# Fitting a nanobody to an iron transporter protein

A protein surface that mixes charged and greasy side chains poses a chemical problem: covering the greasy ones is favorable, but burying a charge without a partner is costly. Here a nanobody faces such a surface on the iron ABC transporter substrate-binding protein from Planktothricoides.

All structures and binding effects are computed from modelled interfaces, not measured.

Target sequence: MSNIKFVNSDNQEIKEVVAAQGANLRLKALENQIDLYKFYGKMMNCGGYGQCATCIVEIVEGEENLSPRSSVEEKKLKKKPANYRLACQTLVNGPVTVKIKP

Starting nanobody: QVKLQQSGGGLVQPGGSLRLSCAASESIRYAEGLGWYRQAPGNQRELVATIRLSGKTDYADSVKGRFTISRDNAKNTVYLQMNNLEPGDTAVYYCNLARADYYGKLTHYWGQGTQVTVSS

Co-folded model of the target and the binder:
């Protein structure tokens, strides 16, 4: 079991949750009612035509405890720092601190 | 494929109330977004109300204070309570569920539409 600490853009703790090995980061956030989307109104107005919302997070600590970045992440996060992940593509295998809405 | 079944529309006089329901074929507990849209003849579809997983709600200015969105996760149903209805609320109302797929792409699922008519 591993702890996932969720922090806001000011690095203040929102919630710390316990996850089994291999837990999906997006699903753990959703299960704990943590909003991942910075621009929710834009998300709801895009009409389902593609790439207007993503589950981008920043890994503050514990990046070595996560699954490797996927090819999808490499494409979508090409212009972002290396510690940025897509929560839906990220499995948690150890302690990690995750900044939502970076 | 999530299927959304709507009910609860109809004809009502100005000042009246209606409650729209939207039942999902899958759990709504983890949907990134749930909302109601409406479309009047000759107009574009517009967002009316949304509810987040956190419980935070947002409304179009034209319906604030009169409409309330809510959810019942046990019944996989989202509701729109519409009070003090006006002729300008006449439209087809659509419920919407938004979920991210494996790749983080947001997909919208739509109900079939429910006619609401406000007329004296």
């Amino acid at each position: 079991m591993s702890n996932i600490k969720f922090v806001n853009s000011d690095n203040q703790e929102i919630k710390e949750v316990v996850a089994a090995q291999g837990a999906n980061l997006r699903l753990k956030a959703l299960e704990n009612q943590i909003d991942l989307y910075k621009f929710y109104g834009k998300m709801m107005n895009c009409g389902g035509y593609g790439q207007c919302a993503t589950c981008i997070v920043e890994i503050v600590e514990g990046e070595e405890n996560l699954s490797p970045r996927s090819s999808v992440e490499e494409k979508k996060l090409k212009k972002k720092p290396a510690n940025y992940r897509l929560a839906c593509q990220t499995l948690v295998n150890g302690p990690v601190t995750v900044k939502i809405k970076p | 494929q999530v299927k959304l079944q709507q009910s609860g529309g109809g004809l009502v006089q100005p000042g009246g109330s209606l409650r729209l329901s939207c039942a999902a074929s899958e759990s709504i507990r983890y949907a990134e977004g749930l909302g109601w849209y409406r479309q009047a003849p000759g107009n574009q579809r517009e967002l009316v109300a949304t509810i987040r997983l956190s419980g935070k709600t947002d409304y179009a200015d034209s319906v604030k204070g009169r409409f309330t969105i809510s959810r019942d996760n046990a019944k996989n149903t989202v509701y729109l309570q519409m009070n003090n209805l006006e002729p300008g609320d006449t439209a087809v109302y659509y419920c919407n569920l938004a979920r991210a797929d494996y790749y983080g792409k947001l997909t919208h699922y739509w109900g079939q539409g429910t006619q609401v008519t406000v007329s004296s």

Numbering is sequential along each chain, without an antibody scheme. Residues belong to the binder unless labelled as the target's. Each variant is built on and compared with the baseline, the best design so far.

## 1. G35E/S54E/Y102T

Is the G35E/S54E/Y102T variant predicted to bind the target more strongly?

Prediction: No, it appears to bind more weakly. It adds acids to the CDR1 and CDR2 loops and removes a ring from CDR3. Neither it nor the start has a reliable pose, so contacts cannot explain the decline.

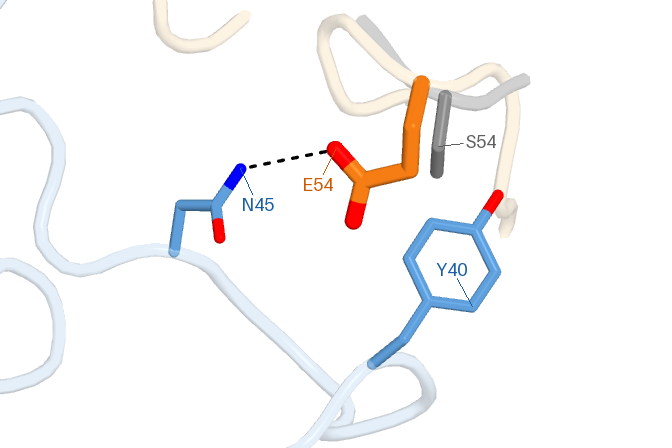
S54E near target Y40 and N45, with the old side chain gray, the new one orange and target residues blue. Dashes in these pictures mark polar contacts in a single prediction; some don't hold up in repeat predictions, and the text doesn't count them.

## 2. R52T/L53I/Y103S

Will R52T/L53I/Y103S let the binder engage the target more strongly?

Prediction: No, less strongly. CDR2 loses a positive charge and CDR3 a ring, but the placement remains too uncertain to say why this hurts.

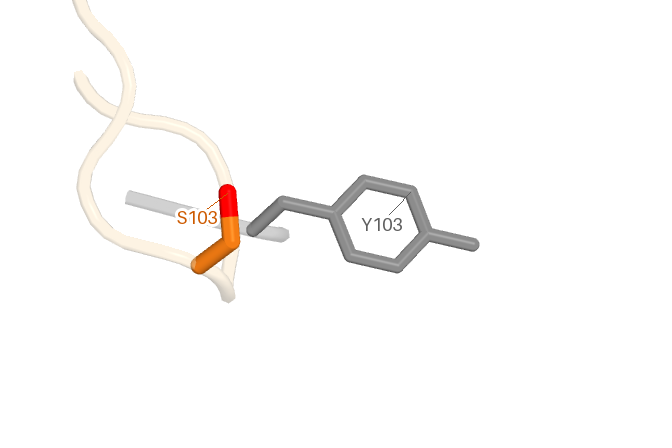
Y103S, with no target residue near enough to draw.

## 3. Y30L/T50S/L53V

Does Y30L/T50S/L53V weaken or strengthen the binder's association with the target?

Prediction: It strengthens it, and a credible pose emerges. In CDR1, L30 rests against target L30 and E31. In CDR2, V53 meets target L30, Q33 and D35, while S50 grazes target M44. Compact hydrocarbon side chains may suit the target's helical leucine, though no mutation is tested alone. This becomes the baseline.

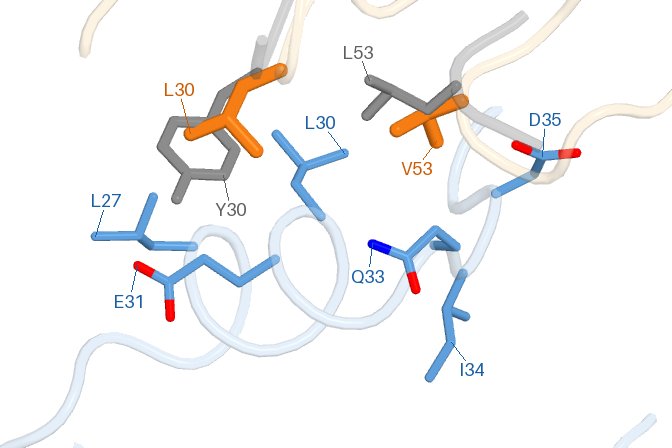
L53V and Y30L beside target L30, E31, Q33 and D35.

## 4. K105R/L106H/H108V

Is the CDR3 variant K105R/L106H/H108V predicted to bind more strongly?

Prediction: No, it appears comparable. H106 lies against target Y37 and M43, where leucine only brushed the tyrosine, but V108 loses histidine's contacts with target M44 and G48. Position 105 stays unengaged. The pose shifts, giving R52 a salt bridge to target D35 while S54 loses its hydrogen bonds there. Gains and losses seem to cancel, and the baseline stays.

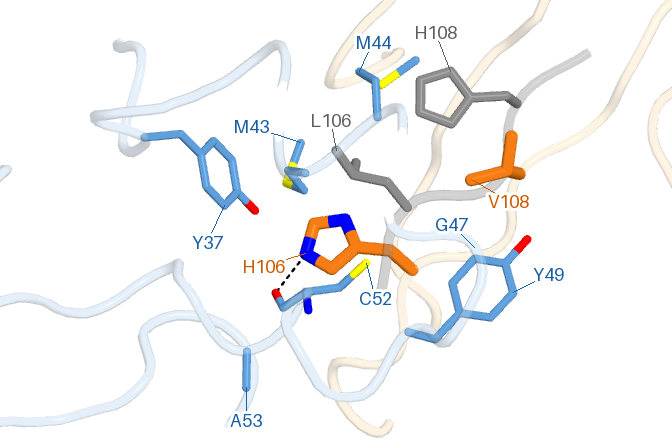
L106H and H108V with target Y37, M43 and M44.

## 5. E32T/S54G/A98L

Will E32T/S54G/A98L let the binder engage the target more strongly?

Prediction: No, far less strongly, with no dependable pose. Threonine cannot replace E32's salt bridge to target R26, and glycine lacks the hydroxyl S54 offers target D35. Leucine also adds bulk where A98 grazed target M44. Any of these could contribute.

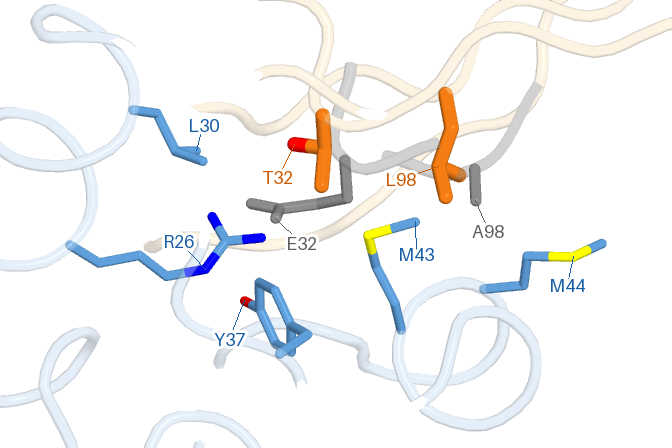
E32T and A98L with target R26, L30, Y37 and M44.

## 6. R52L/V53M/G104S

Does R52L/V53M/G104S weaken or strengthen the association?

Prediction: It weakens it greatly, and the pose becomes uncertain. R52 lay against target D35 and Y40, and leucine cannot complement that acid, even though it removes a charge near target K101. Methionine lengthens the already packed position 53, and serine adds a side chain near target Y37, A53 and C88.

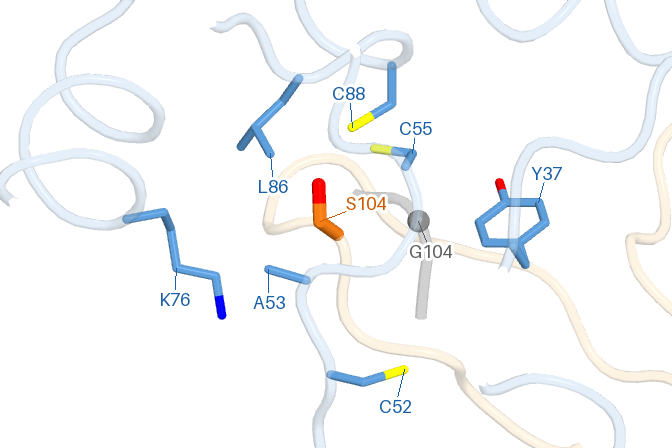
G104S among target Y37, A53, L86 and C88.

## 7. R52L/V53L/K105Y

Is R52L/V53L/K105Y predicted to bind more strongly?

Prediction: No, it appears to bind much more weakly, again without a trustworthy pose. K105 had no lasting contact to lose, so suspicion falls on losing arginine, enlarging valine, or both.

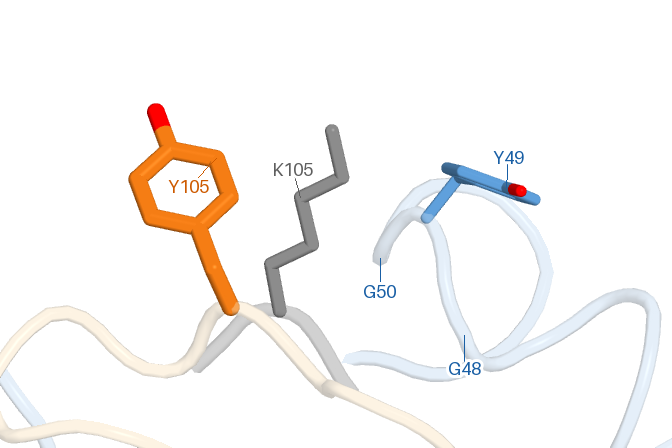
K105Y near target G48, Y49 and G50.

## 8. S50R/S54R

Will S50R/S54R let the binder engage the target more strongly?

Prediction: No, far less strongly, and no clear pose remains. Arginine might seem a natural partner for target D35, but S54 already hydrogen-bonds to it through both backbone and side chain. Two long cations may not fit where serines sat.

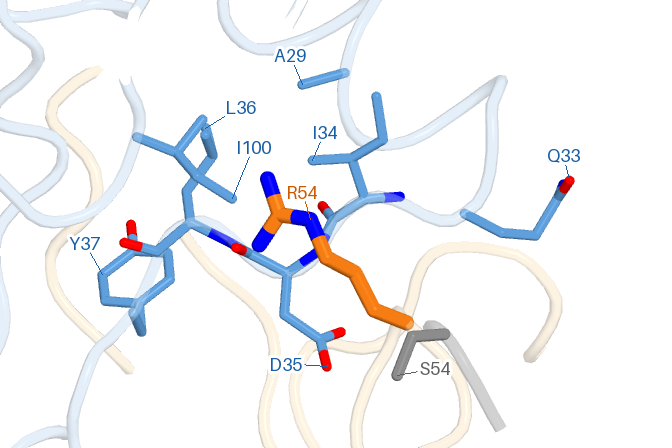
S54R near target Q33, I34 and D35.

## 9. Y103D/G104A

Does Y103D/G104A weaken or strengthen the association?

Prediction: It strengthens it. Both old CDR3 residues only skimmed the target. Now D103's backbone hydrogen-bonds to target K76, while A104 makes a backbone hydrogen bond to target Y37 and nestles against target L86. S50 also settles onto target Y40. An acid plausibly suits the nearby lysine, and both mutations enter the baseline.

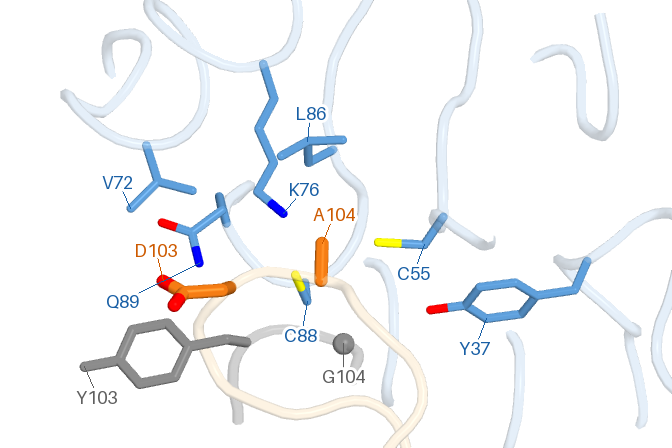
G104A and Y103D with target Y37, K76 and L86.

## 10. G33K/L106Q

Is G33K/L106Q predicted to bind more strongly?

Prediction: No, it appears to bind much more weakly, and its placement is unresolved. G33's backbone bonded to target Y40, a close approach that lysine may obstruct. Glutamine puts a polar amide where L106 covered target Y37 and A53.

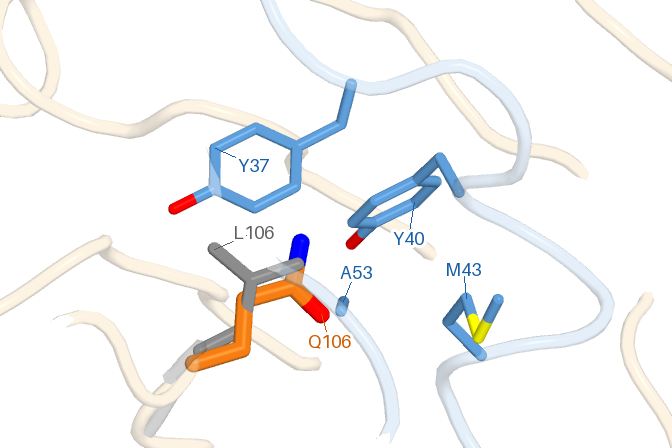
L106Q with target Y37, Y40, M43 and A53.

## 11. S50T/D101N/K105D

Will S50T/D101N/K105D let the binder engage the target more strongly?

Prediction: No, about as strongly. T50 keeps serine's contact with target Y40, and position 101 stays unengaged. D105 forms a salt bridge with target K76, yet the variant gains nothing overall, perhaps because exposed ion pairs compete with water. The baseline stays.

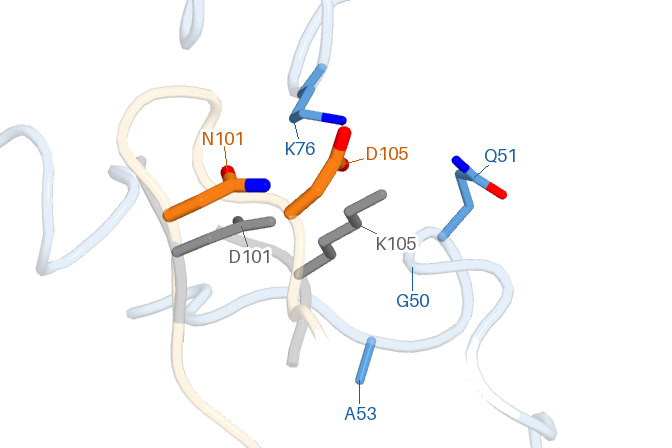
K105D and D101N with target A53 and K76.

## 12. L30Y/R52S/K105D

Does L30Y/R52S/K105D weaken or strengthen the association?

Prediction: It weakens it. Y30 keeps leucine's contacts and adds a backbone bond to target R26, and D105 again pairs with target K76. However, S52 offers target D35 only a hydrogen bond, whereas R52 made a salt bridge and also bonded to the backbone of target Y37. E32 slips off target L30 too. These losses may outweigh the gains.

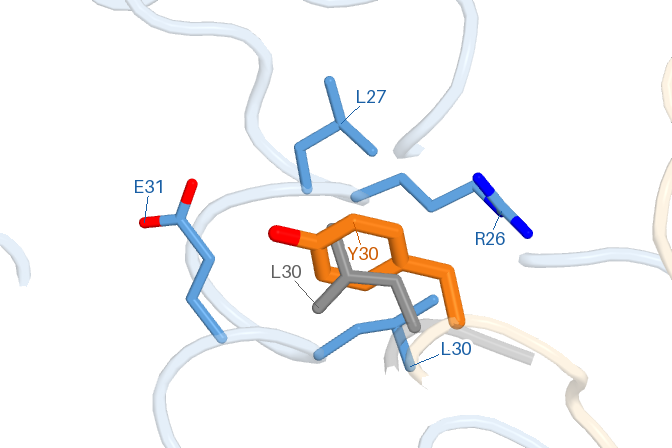
L30Y beside target R26, L30 and E31.

## 13. S50L/S54Y

Is S50L/S54Y predicted to bind more strongly?

Prediction: No, it appears to bind much more weakly. L50 extends its reach to target M44 and Y54 leans on target Q33, but S54's hydrogen bonds to target D35 vanish, as does R52's packing there. Extra contact, including new hydrogen bonds from E32, apparently cannot repay that loss.

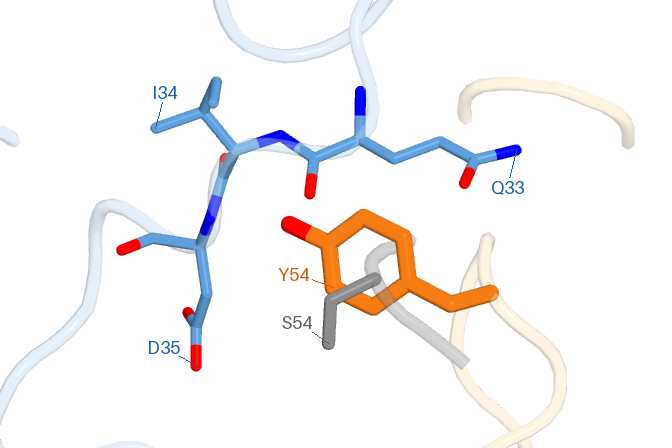
S54Y beside target Q33, I34 and D35.

## 14. A31V/A104G/T107D

Will A31V/A104G/T107D let the binder engage the target more strongly?

Prediction: Yes, far more strongly. V31 newly grazes target L30, and position 107 stays unengaged. G104 gives up contact with target L86 but keeps its backbone bond to target Y37. D103 gains a salt bridge with target K76, while V53 loses a backbone bond to target D35. Glycine may let CDR3 settle better, though these modest changes hardly explain so large a gain. All three mutations join the baseline.

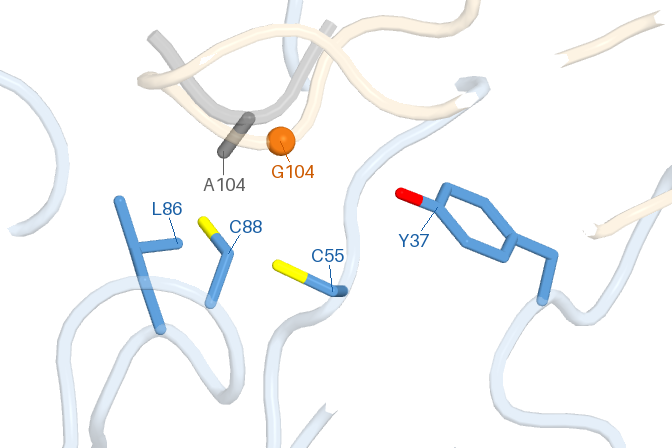
A104G with target Y37, C55, L86 and C88.

## 15. G33V/K56H/Y102F

Does G33V/K56H/Y102F weaken or strengthen the association?

Prediction: It weakens it. Positions 33 and 56 lose their light contacts with target Y40 and D35, respectively. F102 keeps the backbone bond to target Q89 but leaves target V72. S54 also loses its bonds to target D35, so the damage may extend beyond the mutated sites.

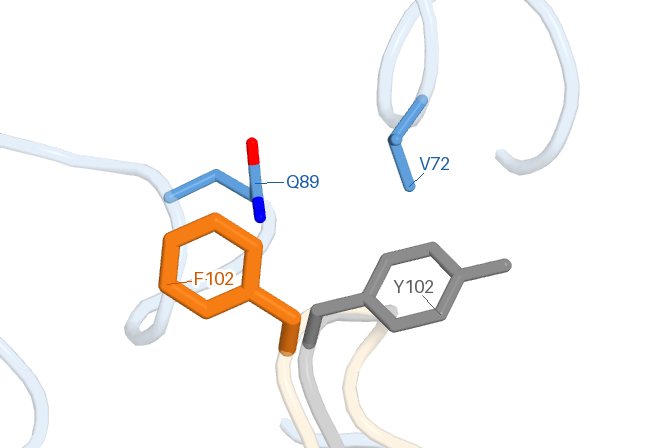
Y102F with target V72 and Q89.

## 16. V31I/R52I/V53L

Is V31I/R52I/V53L predicted to bind more strongly?

Prediction: No, it appears to bind much more weakly, with no convincing pose. Isoleucine cannot supply R52's hydrogen bond to the backbone of target Y37, and larger residues at 31 and 53 may crowd target L30.

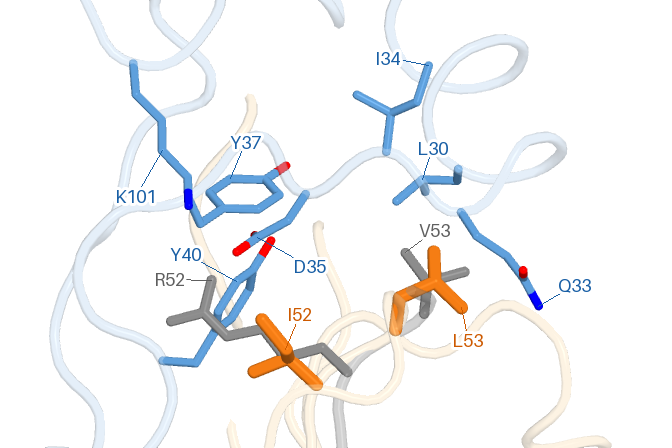
R52I and V53L with target L30, D35, Y37 and Y40.

## What this target wants

Variant 14 is the best design overall, predicted to bind far more strongly than the start. It carries Y30L/A31V/T50S/L53V/Y103D/T107D, with position 104 back at glycine.

Final sequence: QVKLQQSGGGLVQPGGSLRLSCAASESIRLVEGLGWYRQAPGNQRELVASIRVSGKTDYADSVKGRFTISRDNAKNTVYLQMNNLEPGDTAVYYCNLARADYDGKLDHYWGQGTQVTVSS

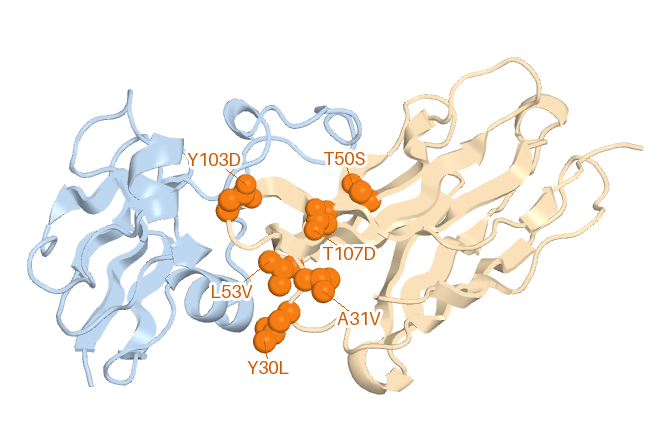
The final complex, with the target pale blue, the binder pale orange and side chains that differ from the start as orange spheres.

The predictions favor compact hydrophobic residues, L30 and V53, against target L30, and acids at 32 and 103 opposite target R26 and K76. Around target D35, they favor arginine at 52 and a small hydrogen-bonding serine at 54.

In CDR3, they favor Y102 against target V72 and Q89, with glycine or alanine at 104 and leucine at 106 meeting target Y37. Serine or threonine at 50 suits target Y40, which also bonds to L34's backbone. H108 and the framework residues Y37 and W110 cover target M44.

The predictions argue against replacing R52 or S54, putting bulk at 33 or 50, and enlarging V53. Since mutations always come in groups, these preferences are inferences, best supported where the same pattern recurs.